User: The target is an ABM domain-containing protein from Curvibacter.

Target sequence: MPRSQLVQPWVITVGLHVKPGCRADLLKELQRMRQQILQEGVCLGFDVLASADDAHELLLYEVWPSREFLQEVQLKKSYYIPYFERIDPLLDGRHPIRHWQALACRPAAEAVAPSDSFVTPSHRSPE

Starting binder sequence: MSKKEKKKILKKILSIVRSLYSKTYAYYFAVKSNKKKKKAAKEAKKILKILKKINKIIEKLLAAL

A model of the two together, with the target as the first chain:
Amino acid sequence: MPRSQLVQPWVITVGLHVKPGCRADLLKELQRMRQQILQEGVCLGFDVLASADDAHELLLYEVWPSREFLQEVQLKKSYYIPYFERIDPLLDGRHPIRHWQALACRPAAEAVAPSDSFVTPSHRSPE
Amino acid sequence: MSKKEKKKILKKILSIVRSLYSKTYAYYFAVKSNKKKKKAAKEAKKILKILKKINKIIEKLLAAL
Repeated sequence: MPRSQLVQPWVITVGLHVKPGCRADLLKELQRMRQQILQEGVCLGFDVLASADDAHELLLYEVWPSREFLQEVQLKKSYYIPYFERIDPLLDGRHPIRHWQALACRPAAEAVAPSDSFVTPSHRSPE
Repeated sequence: MSKKEKKKILKKILSIVRSLYSKTYAYYFAVKSNKKKKKAAKEAKKILKILKKINKIIEKLLAAL
């Protein structure tokens, strides 16, 4: 009996507000990080959402197999330092990282990263 | 101390430094958006710069082994 759909994933949400003119650059960095994380095969979900009311407000919705994995393994990865340094100057607002325990949710699909599902190169017209 | 033991210790220290970096960044992330906490954000950024330097030094020490 497989237990792959158990059921105590650890969820975090990360709120970001991007500077005017920097949205395409930020989305490129977020997609690079998302692709890196998903291809490692442990993250259960990594969604990048934009506010329907403000295209410069973004939400990362991350699903991890446990709090312990996130804290003791994932956050120790070497690629966080250059990632944080690359995105920090693109942001003019942030919301506290929030932590959630999943009480009822759909298990994330098998970790196969979509390559470029939401990013086009930024120019003046879409921003 | 053997080369193997030195590597194990340095890898453990590196893991701790990266954990501190990520936790300090989460704190910086929380305070940077609050205008009443400008000094805390500035000090947290100083800590991040120091941790980045420490991480780079330890990576060099490991590469030299």

Model: All structures and binding outcomes here are computer predictions, not measurements.

User: The first trial changes the binder's R to Y at position 18, S to D at 19, F to Y at 29 and K to H at 32. What happens?

Model: The variant is predicted to bind far more weakly. Originally, these first-helix positions meet the target's K76, S78 and a patch around R94. The variant has no reliable placement, so the cause is unclear.

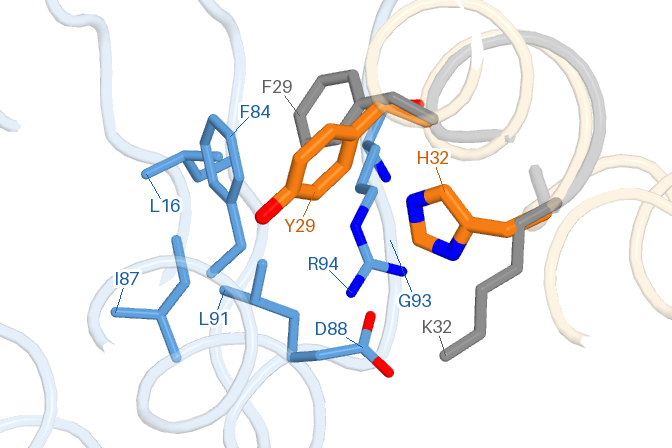
F to Y at 29 and K to H at 32, overlaid on the earlier pose near target L91 and R94, with old side chains gray, new ones orange and target residues blue. Dashes in these pictures mark polar contacts in a single prediction; the text counts only contacts that most of the models share.

User: What about Y to L at 21, Y to F at 25, F to M at 29 and K to I at 45?

Model: Expect a much weaker binder. The original tyrosines both lean on the target's F84, and binder K45 forms a salt bridge with target D88. Isoleucine cannot supply that charge, but without a dependable pose, no single replacement can be blamed.

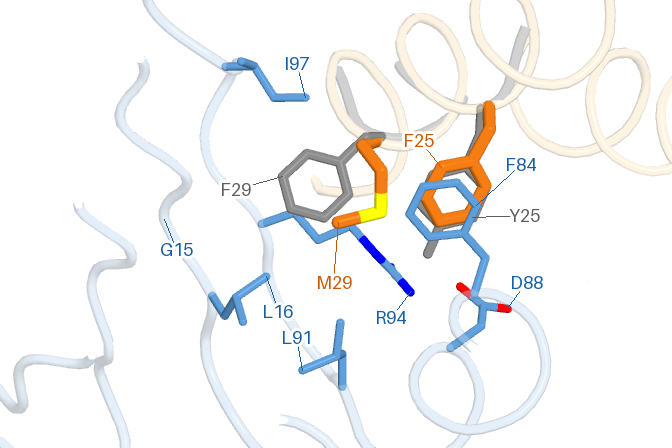
F to M at 29 and Y to F at 25, overlaid on the earlier pose near target L16 and F84.

User: And R to M at 18, Y to K at 25, K to L at 52 and N to H at 55?

Model: Predicted binding is far weaker, with no trustworthy pose. Losing Y25's ring against target F84, or K52's salt bridge from the second helix to target E85, might contribute.

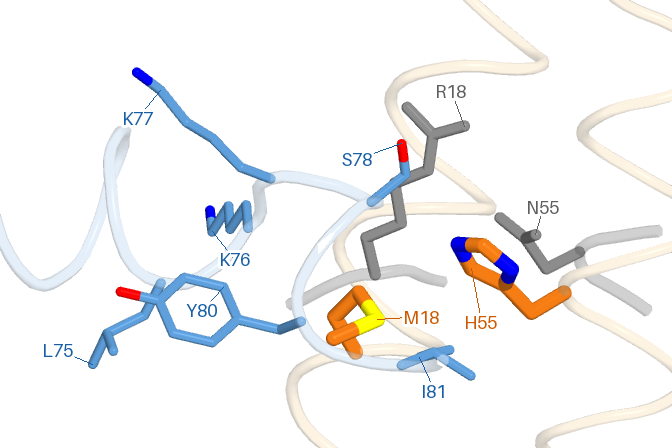
R to M at 18 and N to H at 55, near target K76, S78 and I81.

User: How about S to R at 15, Y to H at 25, A to V at 26 and Y to R at 28?

Model: This should be a much weaker binder. The starting S15 and Y28 hydrogen-bond to the target's K76 and D88, respectively. The variant's position is too uncertain to say what replaces those bonds.

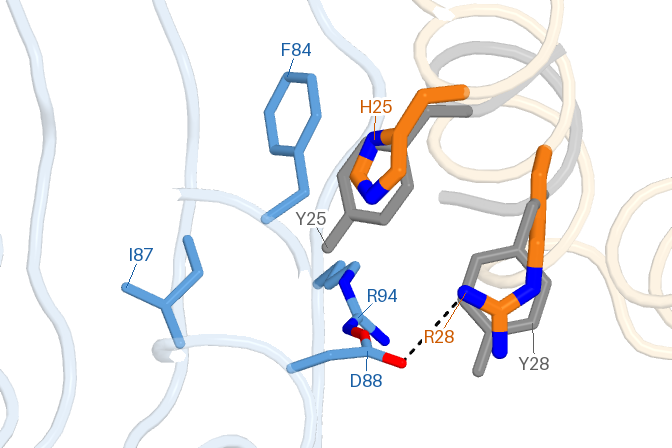
Y to H at 25 and Y to R at 28, near target F84 and D88.

User: What does F to I at position 29 do alone?

Model: It is predicted to weaken binding. The phenylalanine lies against the target's V14, L16, R94 and H95. Branched isoleucine may fit there poorly, though no reliable pose confirms this.

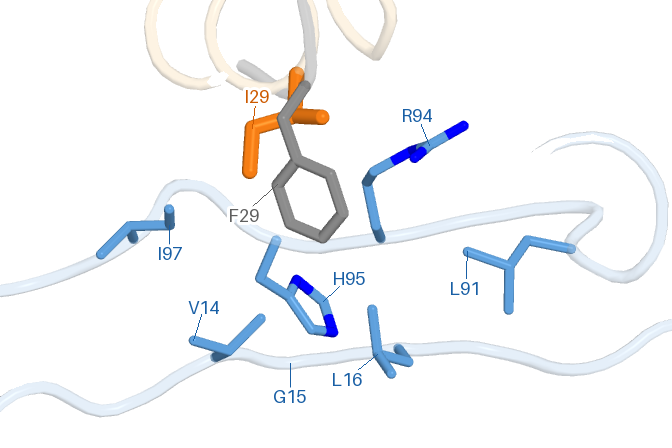
F to I at 29, near target V14, L16 and R94.

User: And A to N at position 30?

Model: The variant is predicted to bind more tightly and becomes the best design so far. Alanine makes no lasting contact, whereas asparagine touches the target's P96 and hydrogen-bonds to its I97 backbone. A polar group reaching exposed backbone plausibly outweighs binder K52's lost contact with target I81.

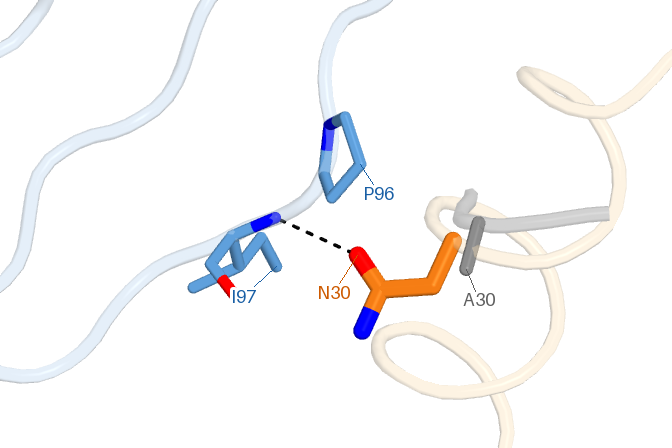
A to N at 30, beside target P96 and I97.

User: What follows from S to G at 15 and V to I at 31?

Model: A stronger binder is expected, so both are carried forward. Position 15 only grazes the target's K76 before and after, and 31 stays off the target. Binder K23 gains contact with target L75, but the contacts do not clearly explain the improvement.

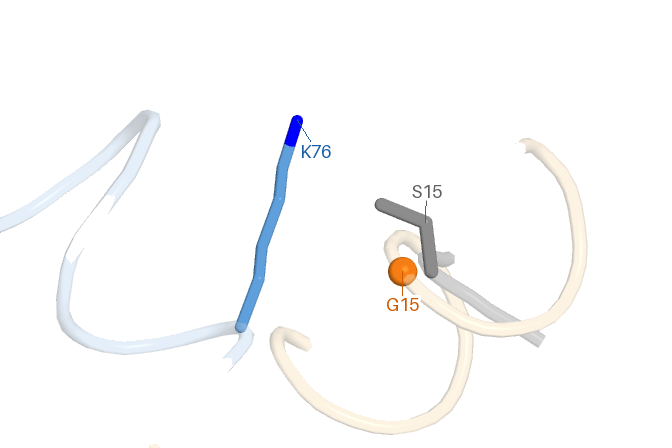
S to G at 15, near target K76.

User: What about Y to Q at 21, F to Y at 29, N to E at 30 and K to R at 52?

Model: This is predicted to bind much more weakly than the best design so far. It alters side chains touching the target's I81, F84 and E85, along with N30, which bonds to the target's backbone. No credible pose emerges to separate their effects.

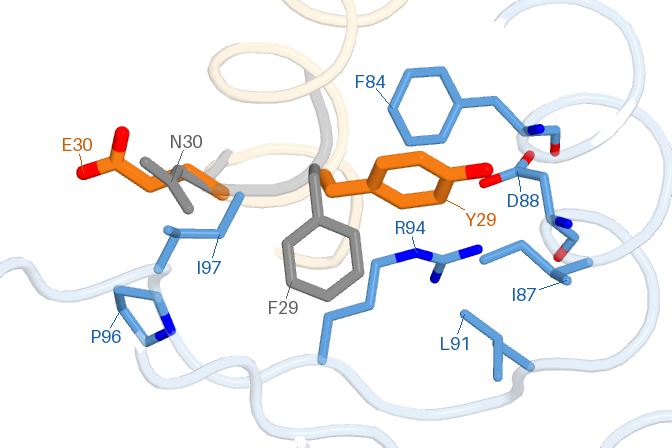
F to Y at 29 and N to E at 30, overlaid on the earlier pose near target R94, P96 and I97.

User: And A to F at 26 with F to Y at 29?

Model: The pair is expected to make a weaker binder. F26 reaches the target's F84, I97 and H99, and Y29 adds hydrogen bonds to its H17 and H95 backbone. However, binder S22 and K23 lose target L75. The added bulk may shift the helix, trading away useful contacts.

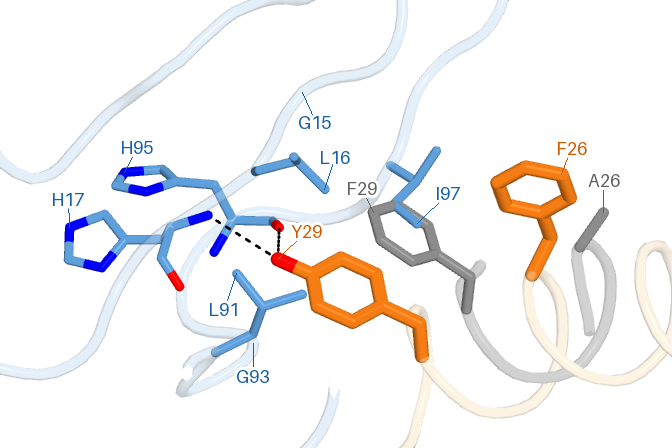
F to Y at 29 and A to F at 26, near target H17, H95 and I97.

User: How do I to D at 16, S to L at 19, S to V at 22 and F to A at 29 fare?

Model: They are predicted to tighten binding, giving a new best design so far. D16, at a previously unengaged position, forms a salt bridge with target K76. L19 adds target L75, while V22 trades serine's hydrogen bond for nonpolar contact spanning target L75, Y80 and F84.

A29 gives up the ring's broad contacts but makes a backbone-to-backbone hydrogen bond with target R94. Binder N30 switches to that residue's backbone too, and K32 pairs with target D88. Alanine may let the helix sit closer, though no replacement can be credited individually.

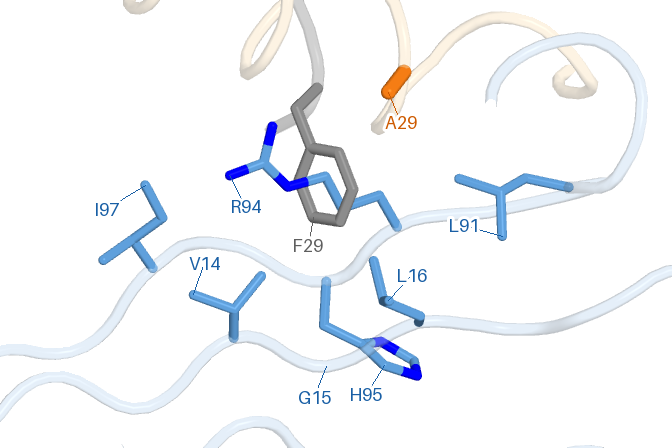
F to A at 29, near target L16, R94 and I97.

User: What about K to E at position 56?

Model: Predicted binding is essentially unchanged, and it is not kept. Neither side chain on this part of the second helix steadily touches the target, which probably explains why reversing the charge matters little.

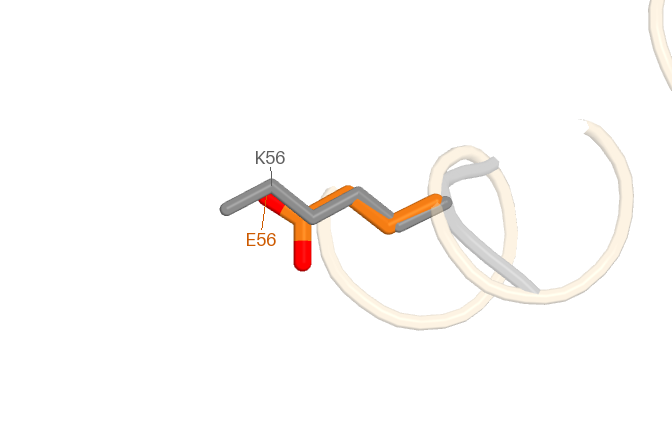
K to E at 56, with no target residue close enough to draw.

User: And K to R at 12 with R to T at 18?

Model: The design is expected to bind more weakly. Position 12 stays clear of the target. The shorter T18 keeps target K76 but loses S78, and binder K52 loses target I81, suggesting that arginine's reach helps.

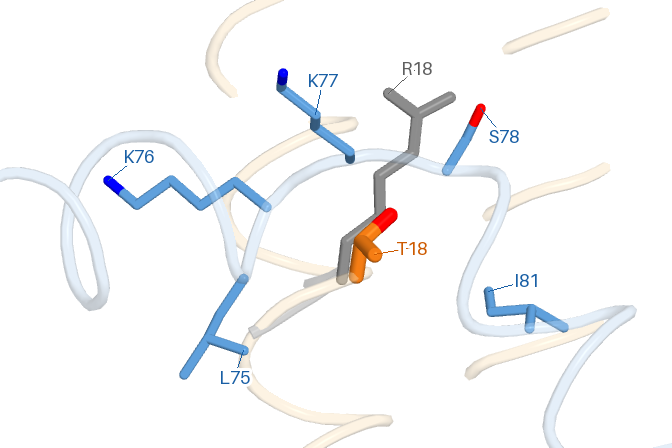
R to T at 18, near target K76 and S78.

User: What happens with Y to D at 25 and K to A at 52?

Model: A far weaker binder is predicted. D25 gains a salt bridge to target R94 but loses tyrosine's hydrogen bond to target D88, and A52 cannot pair with target E85. Binder A29, N30 and K32 also lose hydrogen bonds to the target's backbone. The new charge pair apparently cannot compensate.

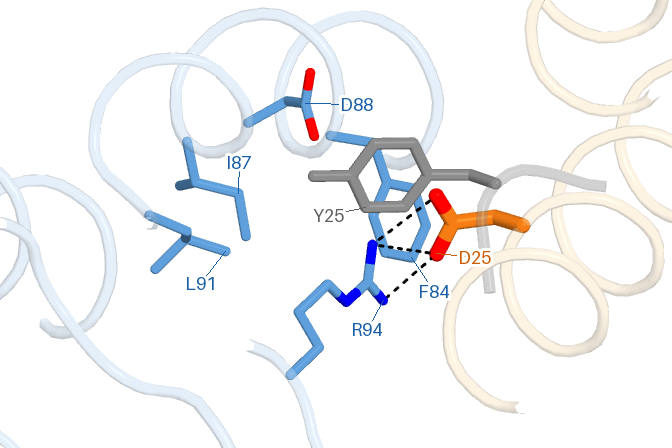
Y to D at 25, near target F84, D88 and R94.

User: How about L to E at 19, Y to F at 21, N to P at 30 and N to D at 55?

Model: Binding is predicted to weaken. Positions 19, 21 and 55 keep their neighbors. P30 touches target R94 through P96 but cannot donate asparagine's hydrogen bond, and binder A29 loses its own. Proline may distort the helix, and glutamate may suit target L75 poorly, but neither is tested alone.

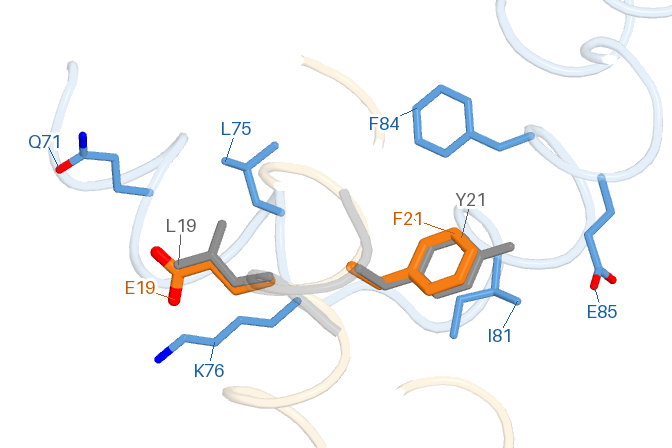
L to E at 19 and Y to F at 21, near target L75, K76 and F84.

User: And N to A at position 55?

Model: Expected binding stays about level, so the best design so far stands. Asparagine rests against target I81 and alanine merely brushes it, suggesting that this contact contributes little.

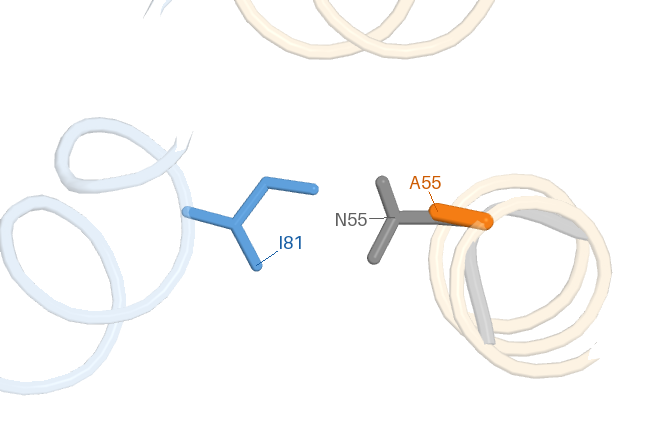
N to A at 55, beside target I81.

User: What about Y to F at 21, A to M at 26, N to L at 30 and K to Q at 32?

Model: This is expected to be a much weaker binder. F21 keeps its contacts and M26 meets target I97, but L30 cannot bond to the target's R94 backbone. Q32 bonds to R94 while surrendering lysine's salt bridge to target D88 and backbone bonds to D88 and L91. Dismantling that polar network is a likely cause.

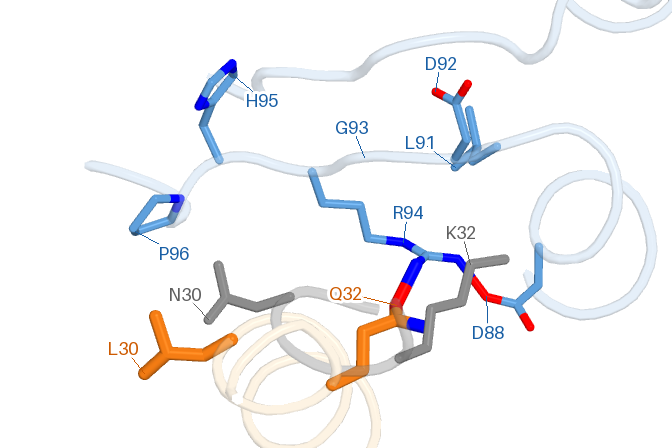
K to Q at 32 and N to L at 30, near target D88, R94 and P96.

User: And A to N at 26 with K to G at 35?

Model: Predicted binding hardly moves, and neither is kept. N26 gains a hydrogen bond to target R94 while binder A29 and N30 lose theirs, perhaps an even trade. Position 35, in a loop, has no steady contact either way.

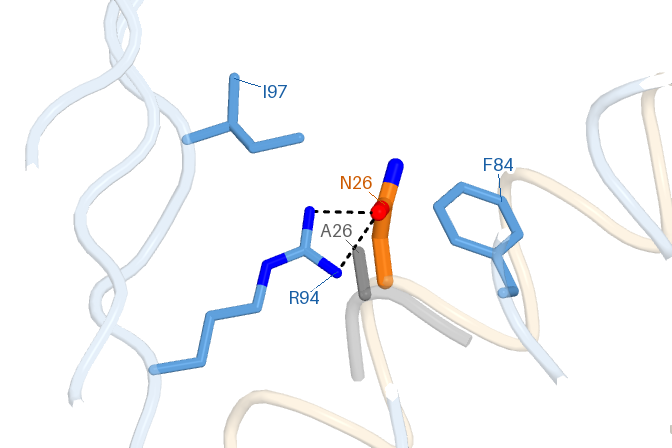
A to N at 26, near target R94 and I97.

User: What does Y to I at position 21 do?

Model: It is predicted to bind about as tightly, and is not adopted. Isoleucine keeps target I81 but loses F84, so the ring appears dispensable here.

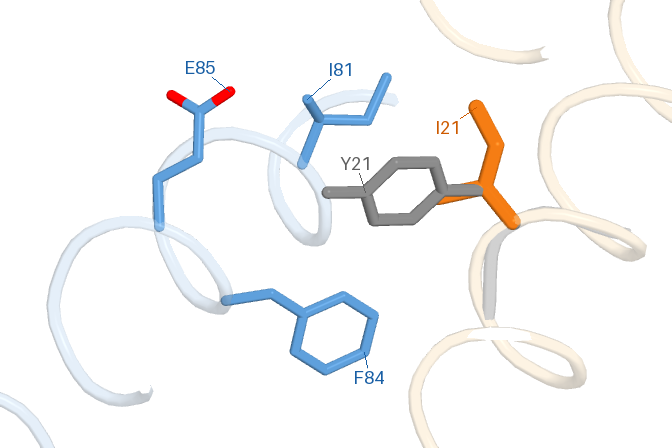
Y to I at 21, near target I81 and F84.

User: Which design comes out best, and what does this target want?

Model: The design from trial 10, which includes the replacements from trials 6 and 7, is predicted to bind far more tightly than the start.

Its sequence: MSKKEKKKILKKILGDVRLLYVKTYAYYANIKSNKKKKKAAKEAKKILKILKKINKIIEKLLAAL

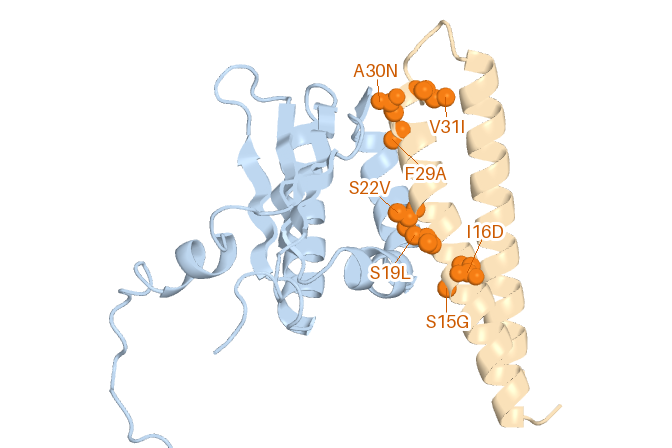
The final complex, with the target pale blue, the binder pale orange and side chains that differ from the start as orange spheres.

The predictions favor nonpolar side chains at binder positions 19 and 22 against the target's L75, Y80 and F84, with tyrosine at 25 reaching F84 and D88. Around them, they favor an acid at 16 and a long arginine at 18 by target K76, and lysines at 32 and 52 for target D88 and E85. Alanine at 29 and asparagine at 30 suit the target's backbone near R94. Most of these preferences come from grouped replacements, so they are inferences.

Positions 21, 55 and 56 tolerate the single replacements tried. The predictions disfavor isoleucine at 29, large rings at 26 and 29 together, and combinations that remove Y25 or K52 or strip the hydrogen bonding from 30 and 32.